Editing a helical minibinder against a MarR family regulator

The target was a DNA-binding MarR family transcriptional regulator from Thermoactinomycetaceae: MSDSDLVSLLSTSFQTLIDKLHERLSELGFHDIRPVHGYMIKYIALHDGATGIELADHLGITKQAVSKIVDYLEENDYIQRKPHPTDKRGKIVVLTERGRIVMEAKENILNEIEQHLIDNIGAKRLQMIKDDLASVIRKT

The starting binder had 65 residues: MSVKERIRLLKILGKLIMGDMRERGKKSIKKADGDDAEEKIRWFQDKLIILKAILRNQIKRIKKQ

The predicted pose of the binder on its target:
């Protein structure tokens, strides 16, 4: 596949975005966060906590794999396990203050990246790109 | 285009994007030394997990229409 075809452009753009995000997080002192960590932290933030089963379903990976990621993030103080509020046998994973801070940093960086795109190609053109991509996904 | 056709096309596109990502990842890992290569592999696997999750969630949204 050539570097200028649609598939290659989408692949490269996705990877570039993730790499730029984590480069900026590292500059802020968050050296111990990999892409899947940030994706999981986002889910936990949006739902004010999550079970291991919910995280496994969301990520499309095994509960065993989730457990390893949760152990790592807990060890590094991004999340903590707490008793489930309504299921006495269960536990939920919630963000610590450090987890909230890194999530806010991530959101700020993503906003800066989008603003940079707006500055370079204009808000109208960016919106057209978003609309066209959404149209491909939505319907004919 | 039917819901089934949209899901099929999204799955095909997703497989093609992931395939391209794997080929680019292999080239990058080939250039790395031992410890750097292992980190690049983990980093790359994370990206694939995220893309698969995004695609799955988009398929769920299409099915709810």
């Amino acid at each position: 596949m050539s570097d200028s075809d649609l598939v290659s452009l989408l692949s490269t753009s996705f990877q570039t975005l993730i790499d730029k995000l984590h480069e900026r997080l590292s500059e802020l002192g968050f050296h111990d966060i990999r892409p899947v960590h940030g994706y999981m932290i986002k889910y936990i933030a949006l739902h004010d906590g999550a079970t291991g089963i919910e995280l496994a379903d969301h990520l499309g990976i095994t509960k065993q794999a989730v457990s390893k990621i949760v152990d790592y993030l807990e060890e590094n103080d991004y999340i903590q396990r707490k008793p489930h509020p309504t299921d006495k046998r269960g536990k939920i994973v919630v963000l610590t203050e450090r987890g909230r801070i890194v999530m806010e940093a991530k959101e700020n960086i993503l906003n800066e990246i989008e603003q940079h795109l707006i500055d370079n190609i204009g808000a109208k053109r960016l919106q057209m790109i978003k609309d066209d991509l959404a149209s491909v996904i939505r319907k004919t | 285009m039917s819901v089934k056709e949209r899901i099929r096309l999204l799955k095909i596109l997703g497989k093609l994007i992931m395939g391209d990502m794997r080929e680019r990842g292999k080239k990058s890992i080939k250039k790395a030394d031992g410890d750097d290569a292992e980190e690049k592999i983990r980093w790359f696997q994370d990206k694939l997990i995220i893309l698969k999750a995004i695609l799955r969630n988009q398929i769920k949204r299409i099915k709810k229409q």

The binder laid two helices against the target. The first ran along target Val7 to Gln15. The second crossed target Phe14, Pro35 and Tyr39, with Arg34 on one side and Asp57 to Ile61 on the other. All structures and binding outcomes here were computed from modelled interfaces, not measured. Each mutant was made from, and compared with, the best design so far, called the reference.

1. Leu16Asn and Asp46Pro. Leu16 rested against target Val7, while Asp46 formed a salt bridge with target Arg34 and a hydrogen bond to the Val36 backbone. Predicted affinity fell sharply, and no reliable complex emerged. Proline would remove the charge and probably distort the helix, though Asn16 may also have contributed.

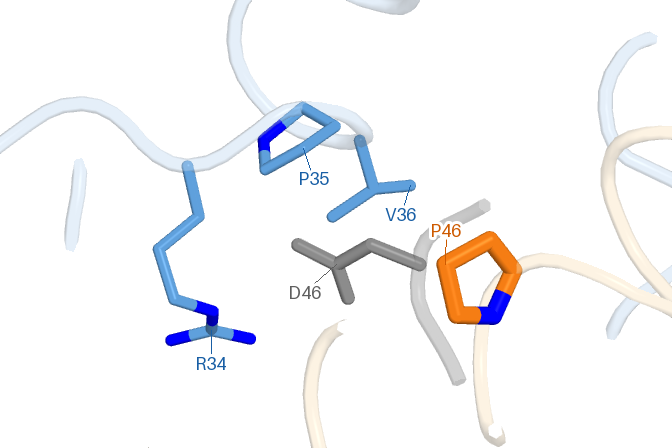
Asp46Pro overlaid on the reference pose by target Arg34, Pro35 and Val36, with the old side chain gray, the new one orange and target residues blue. Dashes in these pictures mark polar contacts in a single prediction; the discussion ignores those that don't recur across predictions.

2. Leu13Gln, Ala53Arg, Ile54Phe and Arg56Gln. Leu13 grazed target Val7 and Leu10, Ala53 and Ile54 met target Tyr39, and Arg56 paired with target Asp57. Binding probably deteriorated greatly, with no dependable placement of the binder. Crowding around Tyr39 and a lost salt bridge were both plausible causes.

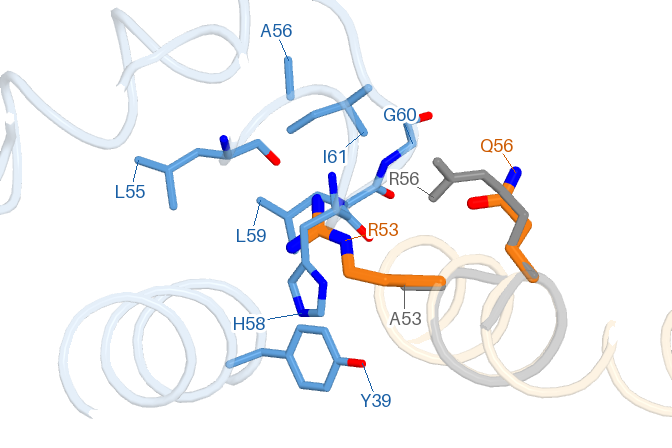
Arg56Gln and Ala53Arg overlaid on the reference pose near target Tyr39, His58 and Leu59.

3. Ala53Ser. The alanine sat against target Tyr39 and Leu59. Predicted binding was better, and this mutant became the reference. Serine kept those contacts and hydrogen-bonded to target Tyr39 and the His58 backbone, apparently satisfying nearby polar groups with little added bulk.

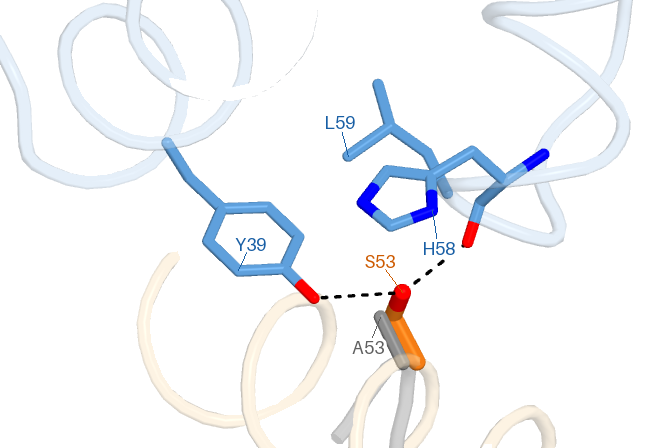
Ala53Ser with target Tyr39, His58 and Leu59.

4. Ile50Val. The isoleucine nestled among target Phe14, Pro35 and Tyr39. The mutant was expected to bind worse. Valine still met Pro35 and Tyr39 but no longer reached Phe14, suggesting that one missing carbon left this hydrophobic pocket underfilled.

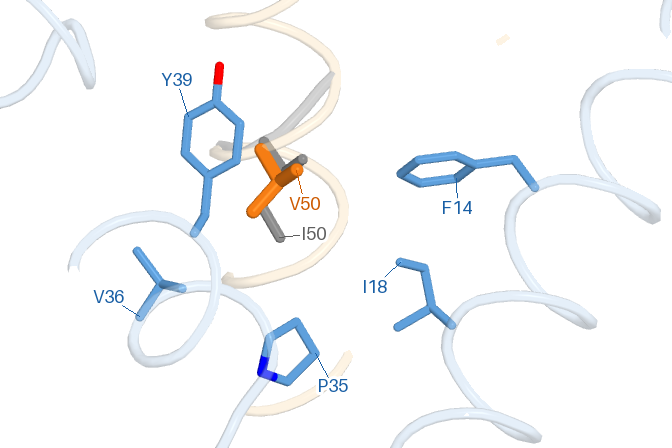
Ile50Val among target Phe14, Pro35 and Tyr39.

5. Leu51Ile and Lys60Asp. Leu51 leaned on target Phe14, and Lys60 formed a salt bridge with target Asp57. The pair made the binder less potent in the prediction. Ile51 still met Phe14, whereas Asp60 found no lasting partner, so the charge reversal near an acidic residue was the likelier culprit.

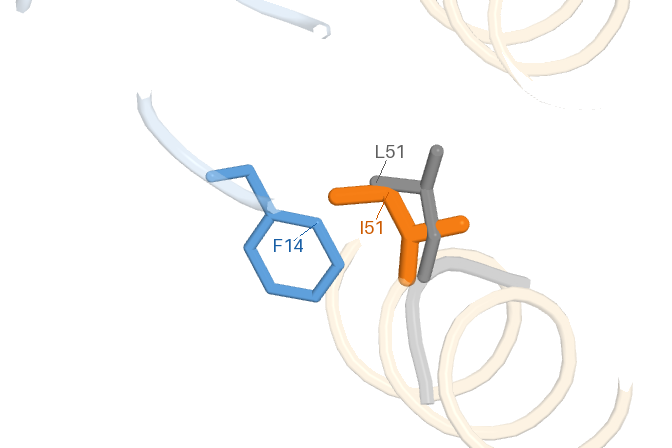
Leu51Ile beside target Phe14.

6. Asp20His. The aspartate hydrogen-bonded to target Ser11. The modelled binder ended up binding about as well as before, and the reference stood. Histidine bonded to target Ser8 as well as Ser11, but binder Arg24 lost Ser8 and binder Lys47 lost target Gln15, so gains and losses may have cancelled.

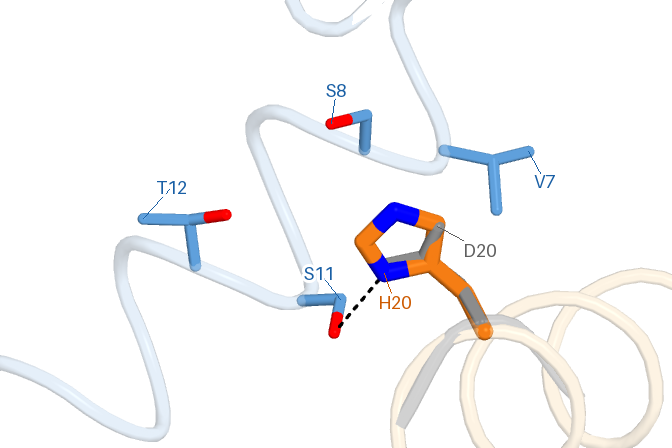
Asp20His near target Ser8 and Ser11.

7. Arg6Lys and Asp46Ser. Arg6 bonded to the backbone of target Arg138, and Asp46 paired with target Arg34. Computed affinity diminished. Lys6 kept its backbone bond, and Ser46 still bonded to target Val36 but could not form the salt bridge. Binder Glu39 took up Arg34, apparently without compensating.

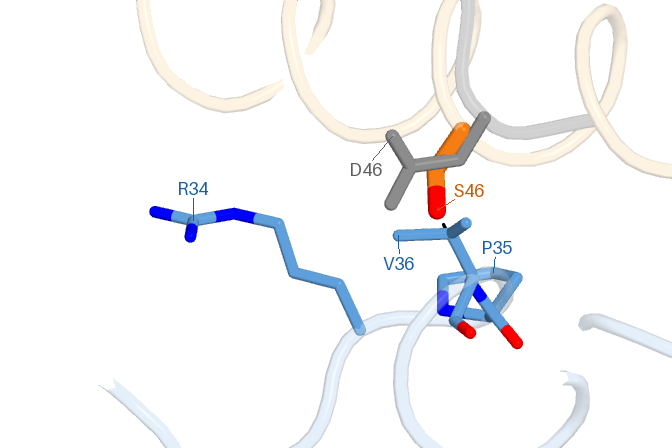
Asp46Ser with target Arg34, Pro35 and Val36.

8. Arg6Gln, Asp20Val, Ile50Tyr and Gln65Leu. Arg6 and Asp20 bonded to target Arg138 and Ser11 respectively, Ile50 filled the pocket, and Gln65 had no stable partner. Binding probably weakened drastically, and the complex could not be modelled convincingly. Tyrosine may have overfilled the pocket, though the other edits shared suspicion.

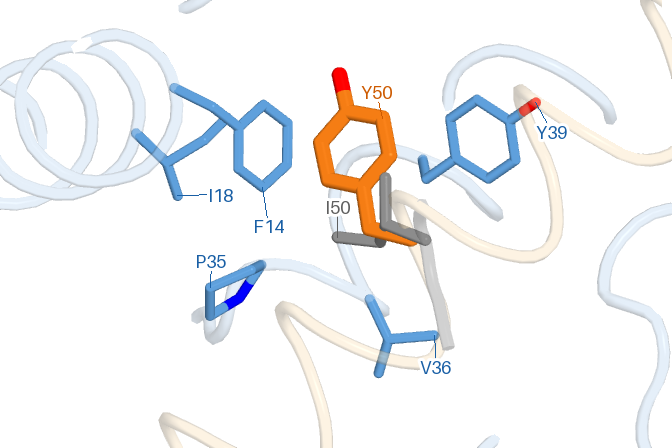
Ile50Tyr among target Phe14, Ile18, Pro35 and Tyr39.

9. Arg6Lys, Asp20His and Gln58Met. The old residues contacted target Arg138, Ser11 and Ile137, respectively. Predicted binding was better, and all three edits entered the reference. Lys6 only brushed the target's tail, His20 bonded to Ser8 and Ser11, and binder Arg24 shifted to target Thr12. Met58 offered Ile137 a more hydrophobic partner, a plausible but unisolated source of the gain.

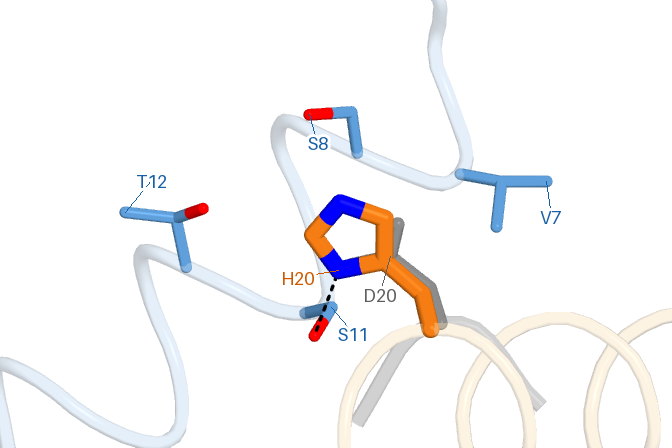
Asp20His beside target Ser8, Ser11 and Thr12.

10. Leu16Asn, Arg24Ile, Ile50Trp and Asn57His. Leu16 touched target Val7, Arg24 bonded to target Thr12, Ile50 occupied the pocket, and Asn57 bonded to target His58. The mutant was expected to bind far worse and had no trustworthy bound arrangement. An oversized ring at 50 was again a suspect, but Asn16 had also appeared in mutant 1.

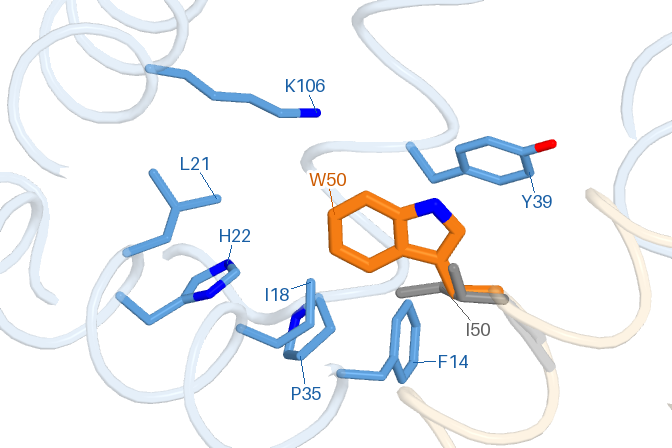
Ile50Trp among target Phe14, Ile18, Pro35 and Tyr39.

11. Ile54Met. The isoleucine lay against target Tyr39. The binder was predicted to be about equally potent, and the edit was not kept. Methionine preserved the contact, suggesting that this position needed a nonpolar surface more than a precise shape.

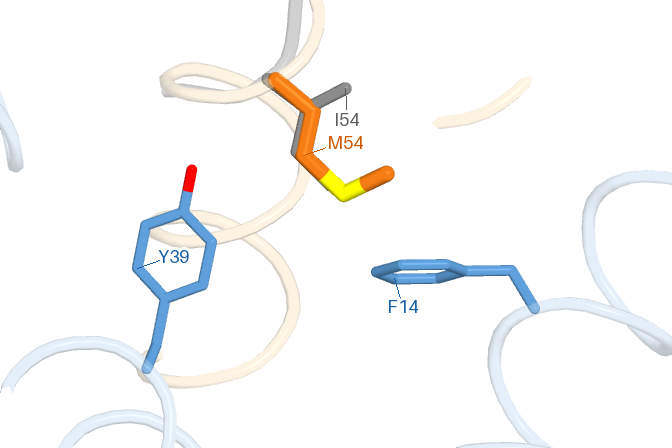
Ile54Met near target Phe14 and Tyr39.

12. Lys6Arg. The lysine skimmed target Val136, Lys139 and Thr140. The binder ended up with much the same predicted binding, so Lys6 stayed. Arginine settled against Lys139, while binder Lys60 lost its bridge to target Asp57. With this reversal and Asp20His each neutral alone, Met58 looked the likeliest contributor in mutant 9.

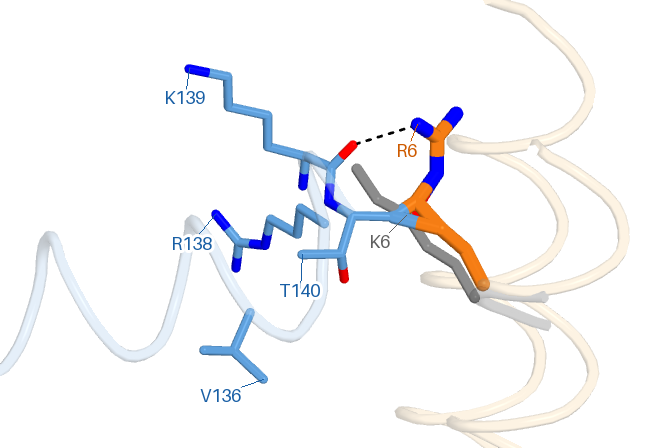
Lys6Arg by target Val136, Arg138, Lys139 and Thr140.

13. Leu16Gly, Arg42Gln, Leu55Val and Ile62Val. Leu16 met target Val7, Arg42 sat close to the like-charged target Arg34, Leu55 made no regular target contact, and Ile62 met target Ile137. Predicted affinity improved, and all four were carried forward. Gly16 and Val62 made lighter contacts, Gln42 stayed against Arg34, and binder Arg56 gained a bridge to target Asp57. Relief of charge repulsion was an attractive explanation, though untested alone.

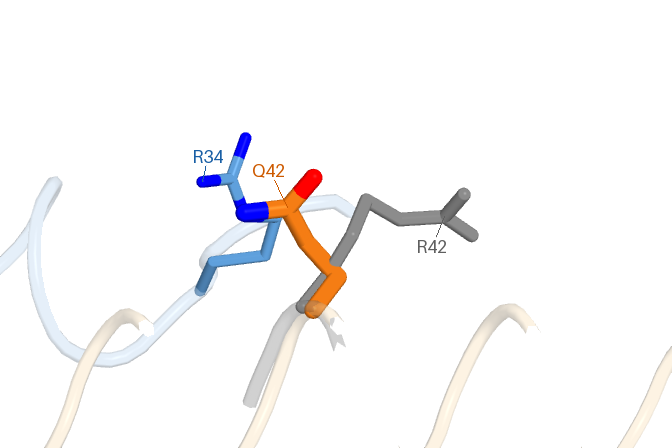
Arg42Gln beside target Arg34.

14. Leu9Ile, Arg24Val and Asn57Ser. Leu9 rested on target Val136, Arg24 grazed target Thr12, and Asn57 bonded to target His58. Binding probably persisted unchanged, and the reference was retained. Ile9 lost its contact, Val24 brushed target Gln15, and Ser57 gave up the hydrogen bonding, suggesting that these contacts contributed little.

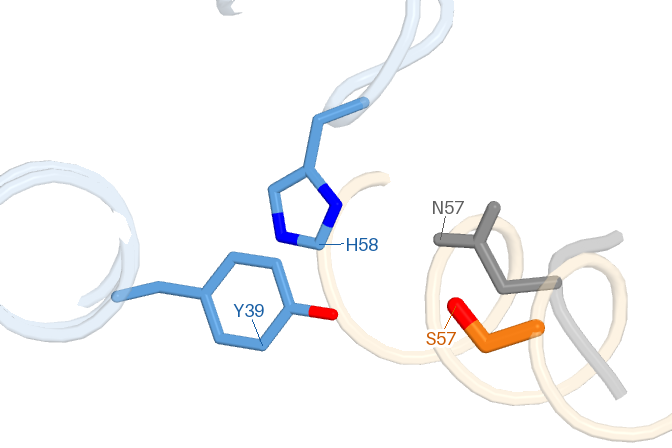
Asn57Ser near target Tyr39 and His58.

15. Ile50Leu. The isoleucine still sat among target Phe14, Pro35 and Tyr39. Predicted binding was far worse. Leucine kept those neighbours and added target Ile18, but binder Asp46 lost its hold on target Val36, and binder Ile49 lost target Ile61. Branching at a different carbon apparently displaced the helix, despite the identical size.

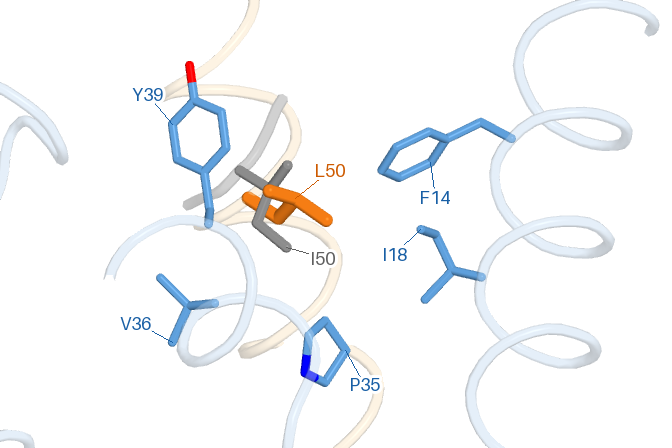
Ile50Leu among target Phe14, Ile18, Pro35, Val36 and Tyr39.

16. Ile12Thr and Phe44His. Ile12 had no persistent target contact, and Phe44 only grazed target Gln15. The mutant was expected to bind better and became the reference. Neither new, more polar residue engaged the target consistently, so the contacts did not explain the gain.

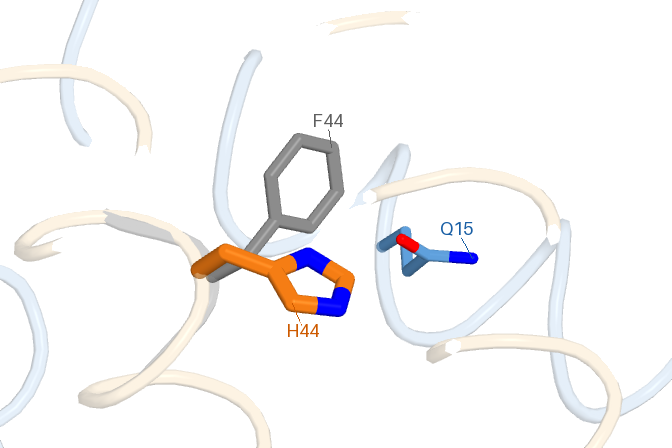
Phe44His near target Gln15.

17. Arg24Leu, Gln42Ala and Asp46Ser. Arg24 bonded to target Thr12, Gln42 lay against target Arg34, and Asp46 formed its salt bridge with that arginine. These edits rendered the binder less potent in the prediction. Leu24 brushed target Gln15, Ala42 still touched Arg34, and Ser46 kept the bond to target Val36. As in mutant 7, the missing salt bridge was the probable cost.

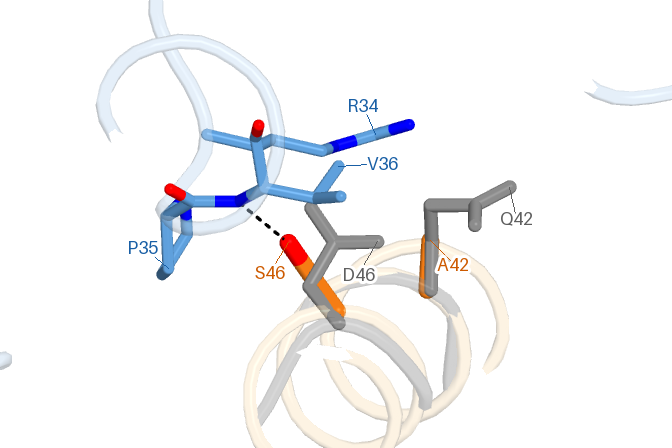
Asp46Ser and Gln42Ala with target Arg34, Pro35 and Val36.

18. Ser53Met, Asn57Ser, Met58Phe and Gln65Trp. Ser53 bonded to target Tyr39 and His58, Asn57 to His58, and Gln65 to the target backbone at Ile137 and Arg138, while Met58 met Ile137. The modelled binder ended up binding far worse. Phe58 and Trp65 stayed against the target's tail, but those hydrogen bonds vanished, and binder Ile54 and Lys60 lost target Tyr39 and Asp57. Bulk at 53 may have pushed the helix away, though no edit was isolated.

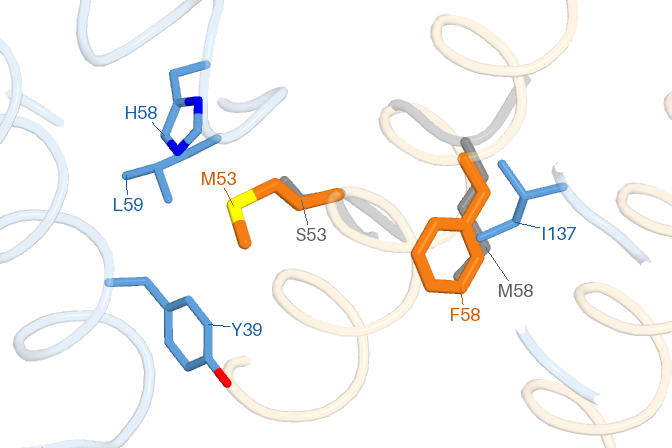
Ser53Met and Met58Phe with target Tyr39, His58, Leu59 and Ile137.

The best design was mutant 16, with a confidently modelled interface and far better predicted binding than the start: MSVKEKIRLLKTLGKGIMGHMRERGKKSIKKADGDDAEEKIQWHQDKLIILKSIVRNMIKRVKKQ

It carried Arg6Lys, Ile12Thr, Leu16Gly, Asp20His, Arg42Gln, Phe44His, Ala53Ser, Leu55Val, Gln58Met and Ile62Val.

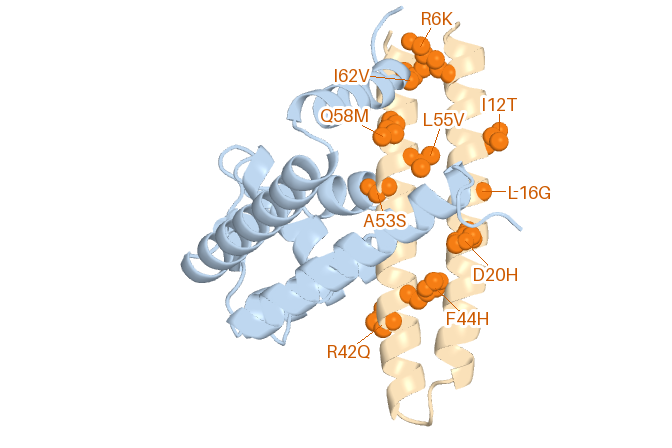
The final complex, with the target pale blue, the binder pale orange and side chains that differ from the start as orange spheres.

The predictions favored a closely fitted second helix. The clearest preferences were isoleucine at binder position 50, among target Phe14, Pro35 and Tyr39, and a small hydroxyl-bearing serine at 53, bonding to target Tyr39 and His58. Evidence from combined edits also favored aspartate at 46 and a neutral residue at 42 facing target Arg34, lysine at 60 facing target Asp57, and methionine at 58 against target Ile137. Binder Ile17, Met21, Trp43, Lys47 and Ile49 also lined the interface but were never varied.

Binder positions 6, 20 and 54 tolerated the single substitutions tried. The predictions argued against shortening or rebranching Ile50 and, less directly, against aromatic rings there, long side chains at 53, losing the charge at 46 and reversing it at 60.